# Exploring a nanobody interface with a Halomonas PAS fold protein

The target was a PAS fold-containing protein from Halomonas, possibly a single domain of it.

Target sequence: MTTNPSELTACGSWWEHAPTGQLLVDAQGVVYACNAQLAEWIGRPSSALIGQLASGLFDPASRVVYLGLFAFRMATMGRVDEVHLVLRSVHHDDIPVLSCAARLTVDDERLTQISLLPIYRNNRLESELMYARQAAGKADDERSQALEALEQTKQQLRNIKDVHD

Starting nanobody (VHH): QVQLVESGGGLVRPGGSLRLSCAASGSTSGISLYGWYRQAPGKQRELVARIYLGGITAYADSVKGRFTISRDNAKNAVYLQMNSLKPEDTAVYYCNALDTAEGPRFYWGQGTQVTVSS

Folding the sequences together gives this model.
């Protein structure tokens, strides 16, 4: 299982130095770890990101998507595919990213690994994105309906938390 | 690889205090957080306190105001100061760390016994 130290080192190097941004968050959305690439894009050291809420990494509009649609898909399906978010950066323009995520259980703790890929801005990519937006226009309606349902669920969860705390 | 060794456990009367220590050795530069957990006989292991790389802390409700987690970066050590101890605090206390140098992985210490009894 762990009989080759070189394989372990290579796997670790892949995560830390992956060309995508990598996040590990808990069920409350607290950042447990982030890789070097993500810290570089944001322009803050990992120490400033770890322990904070992951929603704070994103611009205000993306926080709504993250806490709503993203959280809902994680809760219901244990995974997220192709959700658009915008990372805040200290030193640069904000960075639009595609996100995906999957559930990870480590030592009985349910965590979420999130991968982030920047979307380059150019005329061709912008045209392809506009076409995808039009094709996903129906999905926006479904997303809006899901966000409304999730807001109701979040209120129900807050009420349950208050009763049990 | 990270190794964690707990110390400071023992027998103490109710209302007393103990300070647990967790010494981290090996490749510690990738540690993103430390935690103290406890497990009483017949119960599941539970989080007691956590300290994140940037210094943010979190506590279980049952120990807030009585326990304090802290760290000493120069010594690669993490502490749990336990005040106003109660019999229900009796458990084996474990230190753990999340290391990310070779991808995210938890490491655990061997545990140290804390017994609170009259």
């Amino acid at each position: 299982m762990t009989t080759n130290p070189s394989e372990l080192t290579a796997c670790g190097s892949w995560w830390e130095h992956a060309p995508t941004g990598q996040l590990l968050v808990d069920a409350q959305g607290v950042v447990y770890a982030c890789n070097a690439q993500l810290a570089e894009w944001i322009g803050r050291p990992s120490s400033a990101l770890i322990g904070q809420l992951a929603s704070g990494l994103f611009d205000p509009a993306s926080r709504v998507v993250y806490l709503g649609l993203f959280a809902f898909r994680m809760a219901t399906m244990g995974r997220v595919d192709e959700v658009h978010l915008v990372l805040r950066s200290v030193h640069h323009d904000d960075i639009p990213v595609l996100s995906c995520a999957a559930r990870l259980t480590v030592d009985d703790e349910r965590l979420t690994q999130i991968s982030l890929l920047p979307i380059y801005r150019n005329n061709r990519l912008e045209s392809e994105l506009m076409y995808a937006r039009q094709a996903a226009g129906k999905a926006d309606d479904e997303r809006s309906q899901a966000l409304e349902a999730l807001e109701q669920t979040k209120q129900q969860l807050r009420n349950i938390k208050d009763v049990h705390d | 690889q990270v190794q964690l060794v707990e110390s400071g456990g023992g027998l103490v009367r109710p209302g007393g205090s103990l300070r647990l220590s967790c010494a981290a050795s090996g490749s510690t530069s990738g540690i993103s957080l430390y935690g103290w957990y406890r497990q009483a006989p017949g119960k599941q292991r539970e989080l007691v306190a956590r300290i994140y790389l940037g210094g943010i802390t979190a506590y279980a409700d049952s120990v807030k105001g009585r326990f304090t987690i802290s760290r000493d970066n120069a010594k690669n050590a993490v502490y749990l100061q336990m005040n106003s101890l109660k019999p229900e605090d009796t458990a084996v206390y474990y230190c753990n760390a999340l290391d990310t140098a070779e991808g995210p992985r938890f490491y655990w210490g061997q545990g140290t016994q804390v017994t609170v009894s009259s």

Numbering runs sequentially along each chain, and residues belong to the binder unless marked as the target's. All structures and binding effects were estimated by computation rather than measured.

The site combined target strand residues, including V30, Y32, V106 and E109, with the target's helical W14–E16 stretch and I50–Q52 loop. Initially, binder S32, L33, R50, Y52, L98 and F106, drawn from all three complementarity-determining regions (CDRs), surrounded target Y32. CDR2 also covered the target's I50–Q52 loop, while CDR3 reached target W15.

## Round 1: L33T/P104L

L33T/P104L greatly underperformed the starting design in silico. L33 in CDR1 had rested against target Y32, and P104 in CDR3 against target W15 and L24. The variant could not be placed reliably. Threonine offers less nonpolar surface and leucine lacks proline's rigidity, so either replacement could have contributed.

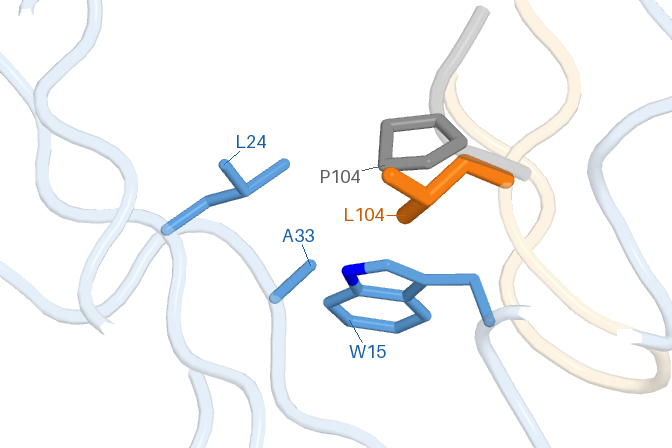
P104L near target W15, L24 and A33, with the old side chain gray, the new one orange and target residues blue. Here and below, any dashes link polar atoms that lie close in one sampled model; the text goes by what most predictions agree on, which may be fewer bonds.

## Round 2: I56L/E102R

The calculation strongly disfavored I56L/E102R. I56 in CDR2 had contacted target G51 and Q52, while E102 in CDR3 shared a backbone hydrogen bond with target G12. No dependable binding arrangement emerged. Arginine could in principle keep a backbone bond, so the cause remained unclear.

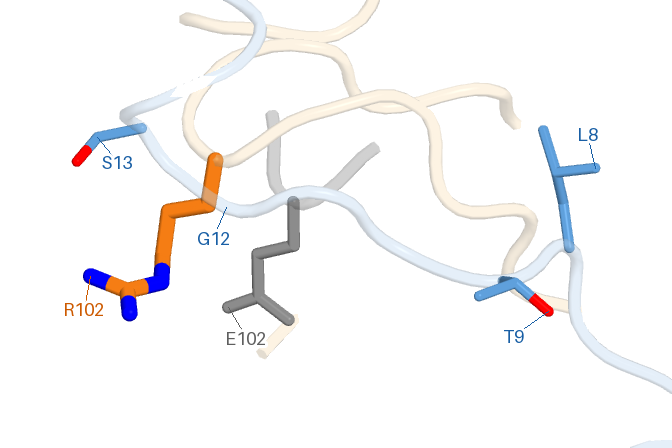
E102R with target L8, T9, G12 and S13.

## Round 3: L53V/A58N

L53V/A58N, both in CDR2, outperformed the starting design in silico and became the current lead. The smaller valine retained leucine's packing against target S47 and I50, and position 58 had no persistent target contact before or after. The contacts did not explain the gain.

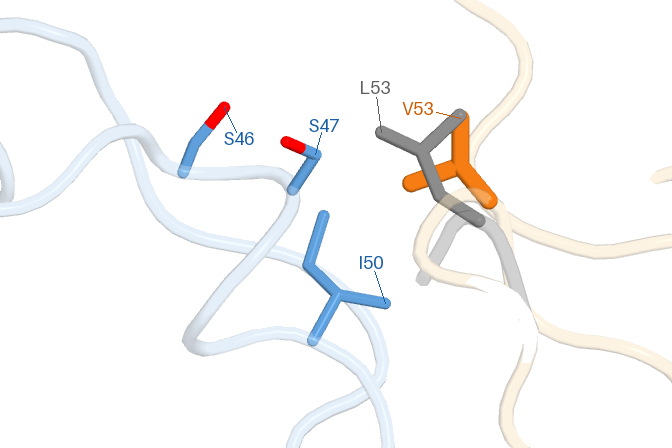
L53V beside target S46, S47 and I50.

## Round 4: R50I/F106V

R50I/F106V was predicted to be severely damaging relative to the current lead. R50 in CDR2 had formed a hydrogen bond with target Y32 and a salt bridge with target E109. F106 in CDR3 had lain against target V106, D107 and E109. The variant's placement was uncertain, perhaps through losing the charge, the aromatic ring or both.

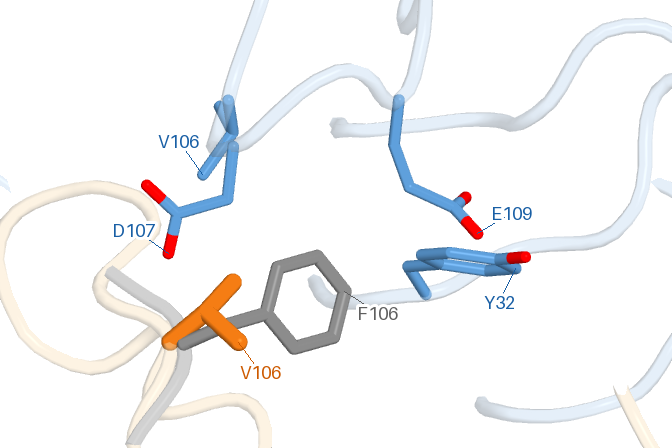
F106V overlaid on the earlier pose, with target Y32, V106, D107 and E109.

## Round 5: S32F/F106L

S32F/F106L underperformed by a wide margin in silico, yielding no trustworthy complex. S32 in CDR1 had hydrogen-bonded to the backbone of target Y32 and contacted target I50. Phenylalanine lacks serine's hydroxyl and may have crowded that spot, while leucine may have fitted less well than F106 against target V106.

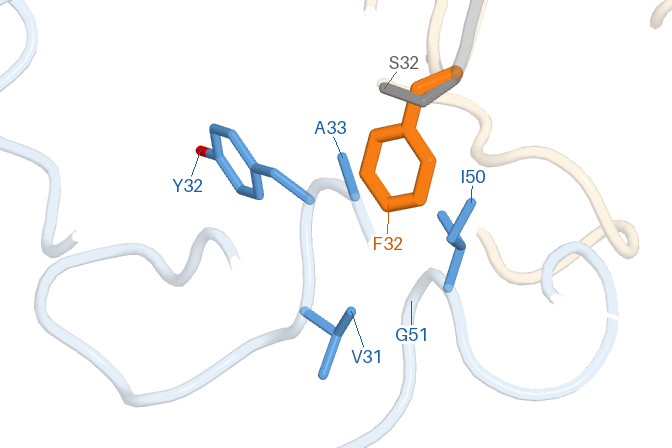
S32F overlaid on the earlier pose, with target Y32, A33 and I50.

## Round 6: G30N/I56T

The calculation favored G30N/I56T, and both replacements were carried forward. T56 exchanged isoleucine's packing for a hydrogen bond to target Q52, plausibly a better match for that polar residue. N30 in CDR1 grazed target E16, where glycine had made no lasting contact, and P104 gained packing against target W15. Neither replacement could be credited alone.

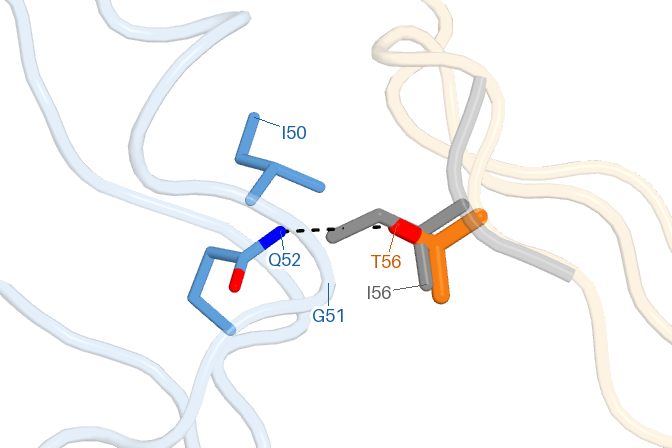
I56T beside target I50, G51 and Q52.

## Round 7: S32G/T56D

S32G/T56D underperformed the current lead in silico. D56 kept the hydrogen bond to target Q52, but G32 lost the bond to the target Y32 backbone and only brushed target I50. Losing serine's contacts was a plausible cause, although aspartate's charge could also have mattered.

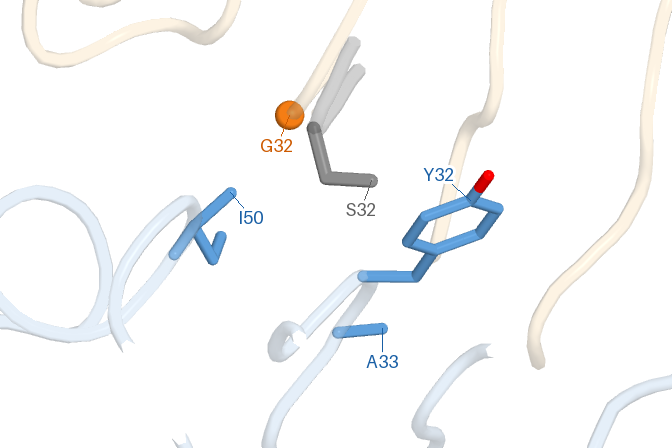
S32G near target Y32, A33 and I50.

## Round 8: S32Y/G103I

S32Y/G103I was heavily disfavored by the calculation, which found no convincing orientation. Tyrosine may have been too large for serine's position against the target Y32 backbone. G103 had only skimmed target W15, but a branched side chain there could have restricted the shape of CDR3.

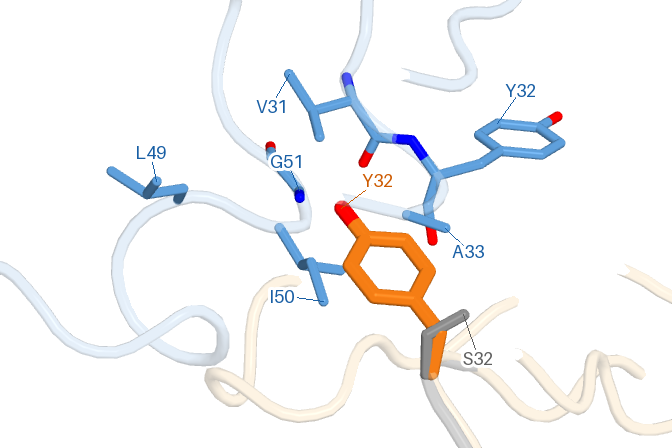
S32Y overlaid on the earlier pose, with target V31, Y32 and I50.

## Round 9: N30P/E102Q

N30P/E102Q was predicted to be tolerated, with no clear gain, so the current lead stayed. P30 gave up the faint contact with target E16, while Q102 picked up one with target G12. Packing of S32 on target I50 and R50 on target Y32 also disappeared, at no evident net cost.

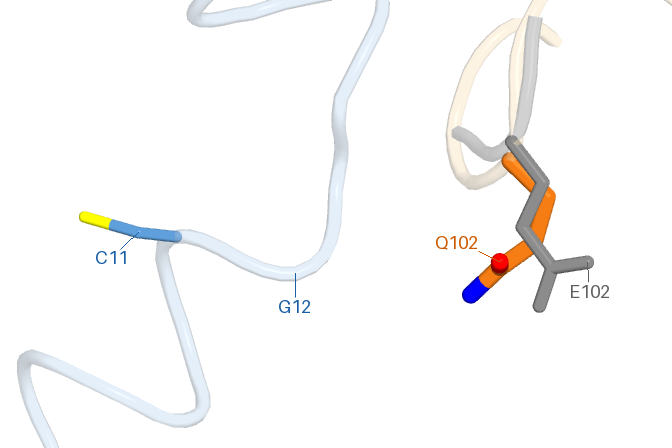
E102Q near target C11 and G12.

## Round 10: Y34M/D99S

Y34M/D99S was predicted to be advantageous and became the current lead. Neither position 34 in CDR1 nor 99 in CDR3 consistently touched the target, before or after. However, T100 gained a hydrogen bond to target E16, suggesting that one or both replacements helped indirectly by adjusting CDR3.

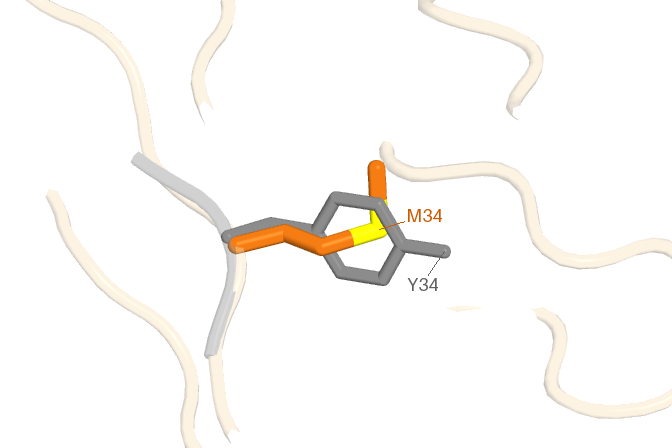
Y34M, with no target residue close enough to be drawn.

## Round 11: L33D/A101G

In silico, L33D/A101G greatly underperformed the current lead, and its binding geometry was unresolved. Aspartate put a charge where leucine had packed against target Y32, probably a poor match for an aromatic surface. A101 had only lightly touched target G12 and S13, though glycine may have loosened CDR3.

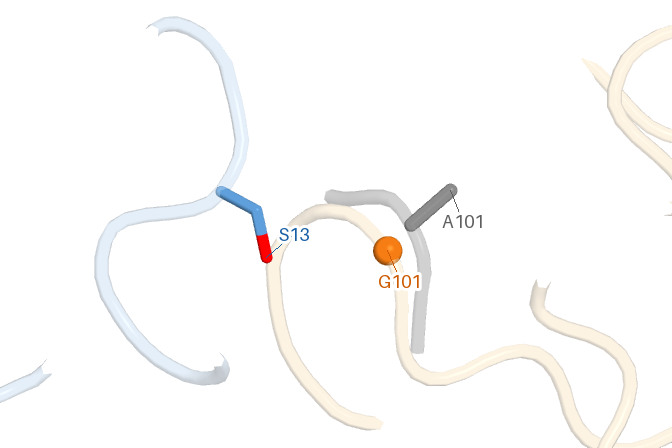
A101G overlaid on the earlier pose, with target S13.

## Round 12: Y52R/G54S

The CDR2 pair Y52R/G54S was strongly disfavored by the calculation. Y52 had spanned target V30, Y32, I50 and G51, while G54 just reached target S47. No reliable complex was obtained. Flexible, charged arginine may have suited this largely nonpolar patch poorly, though serine's effect could not be separated.

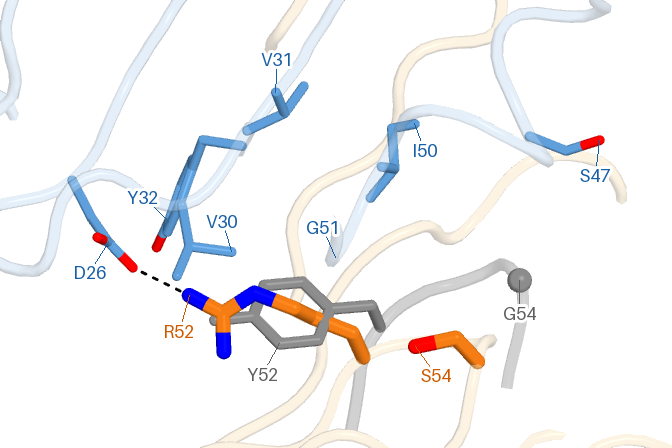
Y52R/G54S with target V30, Y32, S47, I50 and G51.

## Round 13: N30Y/G103R

N30Y/G103R was predicted to be damaging. Y30 packed against target E16 more fully than asparagine had. R103 retained a marginal contact with target W15 but lost glycine's equally light one with target W14. These small shifts did not explain the decline, and fuller contact at one position was no guarantee of improvement.

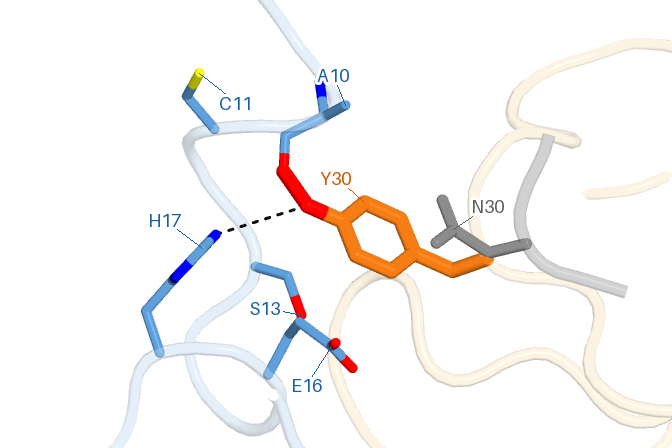
N30Y near target S13, E16 and H17.

## Round 14: Y52T/G54N

Y52T/G54N underperformed severely in silico. T52 still met target I50 and G51 but no longer reached target V30 or Y32. N54 added a hydrogen bond to the target I50 backbone, yet T56 and T100 lost theirs to target Q52 and E16, and F106 left target Y32. The disturbance appeared to spread beyond CDR2.

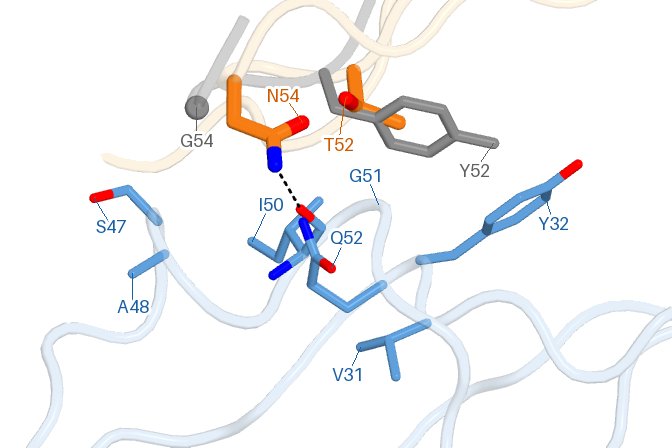
Y52T/G54N with target Y32, S47, I50, G51 and Q52.

## Round 15: Y52Q/E102D

The calculation sharply disfavored Y52Q/E102D and could not settle on a pose. E102 had only grazed target G12 and W14, whereas Y52 had covered a broad patch. As in rounds 12 and 14, loss of its ring was a likely explanation, though never tested alone.

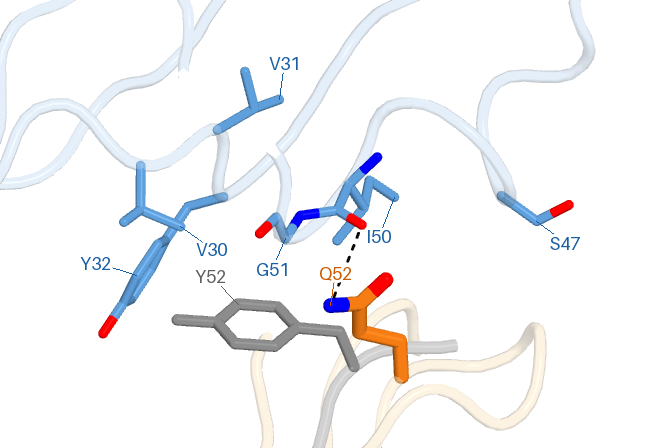
Y52Q with target V30, Y32, I50 and G51.

## Round 16: R50I/T56S

R50I/T56S was predicted to be tolerated, roughly matching the current lead without replacing it. I50 still packed against target Y32, despite losing that hydrogen bond and the salt bridge to target E109. S56 only brushed the target's I50–Q52 loop, while framework Y37 gained packing on target E109. This cast suspicion on F106V in round 4, although the surrounding sequence differed.

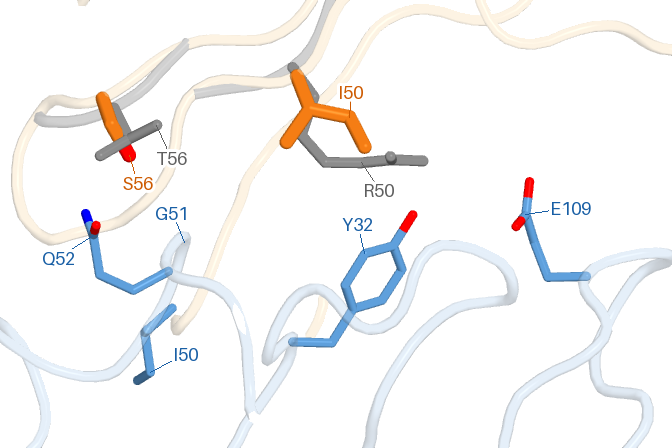
R50I/T56S with target Y32, I50, G51, Q52 and E109.

## Round 17: R50W/T100Y

R50W/T100Y was predicted to be highly damaging. W50 kept only the packing against target Y32. Y100 stayed on target W15 and reached target A33, I50 and S46, but surrendered threonine's hydrogen bonds to target S13 and E16. Although N30 gained a bond to target E16, binder Y37, T56 and F106 each lost an interaction. The larger rings may have displaced their neighbors.

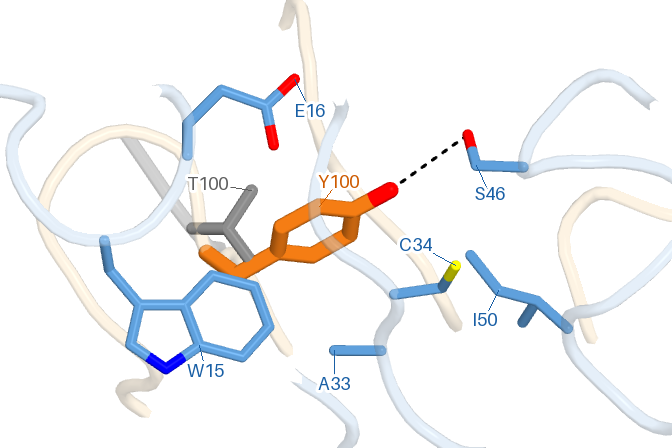
T100Y with target W15, E16, A33, S46 and I50.

## The final design and what the predictions favor

The best design came from round 10. Carrying G30N/Y34M/L53V/I56T/A58N/D99S, it far outperformed the start in silico and had a confidently predicted interface.

Final sequence: QVQLVESGGGLVRPGGSLRLSCAASGSTSNISLMGWYRQAPGKQRELVARIYVGGTTNYADSVKGRFTISRDNAKNAVYLQMNSLKPEDTAVYYCNALSTAEGPRFYWGQGTQVTVSS

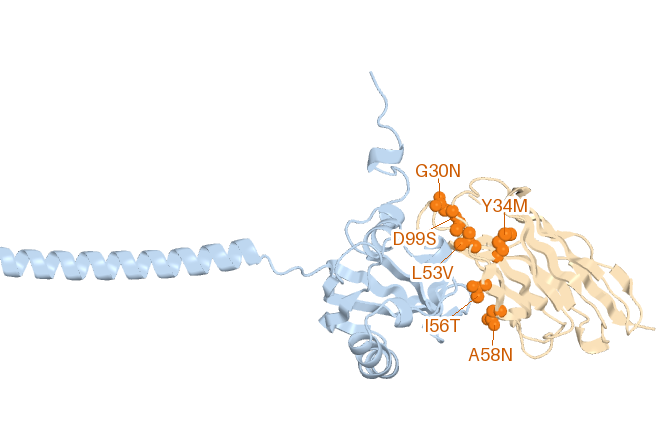
The final complex, with the target pale blue, the binder pale orange and side chains that differ from the start as orange spheres.

The predictions favored enclosing target Y32 with nonpolar L33 and L98, aromatic Y52 and F106, and a small hydrogen-bonding serine at 32. Position 50 accepted arginine or, in one setting, isoleucine, suggesting that its salt bridge was dispensable.

Around this core, the favored design had threonines at 56 and 100 bonding to target Q52 and E16, V53 against target I50, and P104 against target W15 and L24. Framework Y37 and W108 bonded to target E109 and D107. M34 and S99 helped as a pair without steady target contact.

Because replacements came in pairs, preferences at single positions remained inferences. The calculation disfavored designs that enlarged or removed the side chain at 32, made 33 polar, took the ring from 52 or 106, added bulk at 103, or placed large aromatics at 50 and 100 together.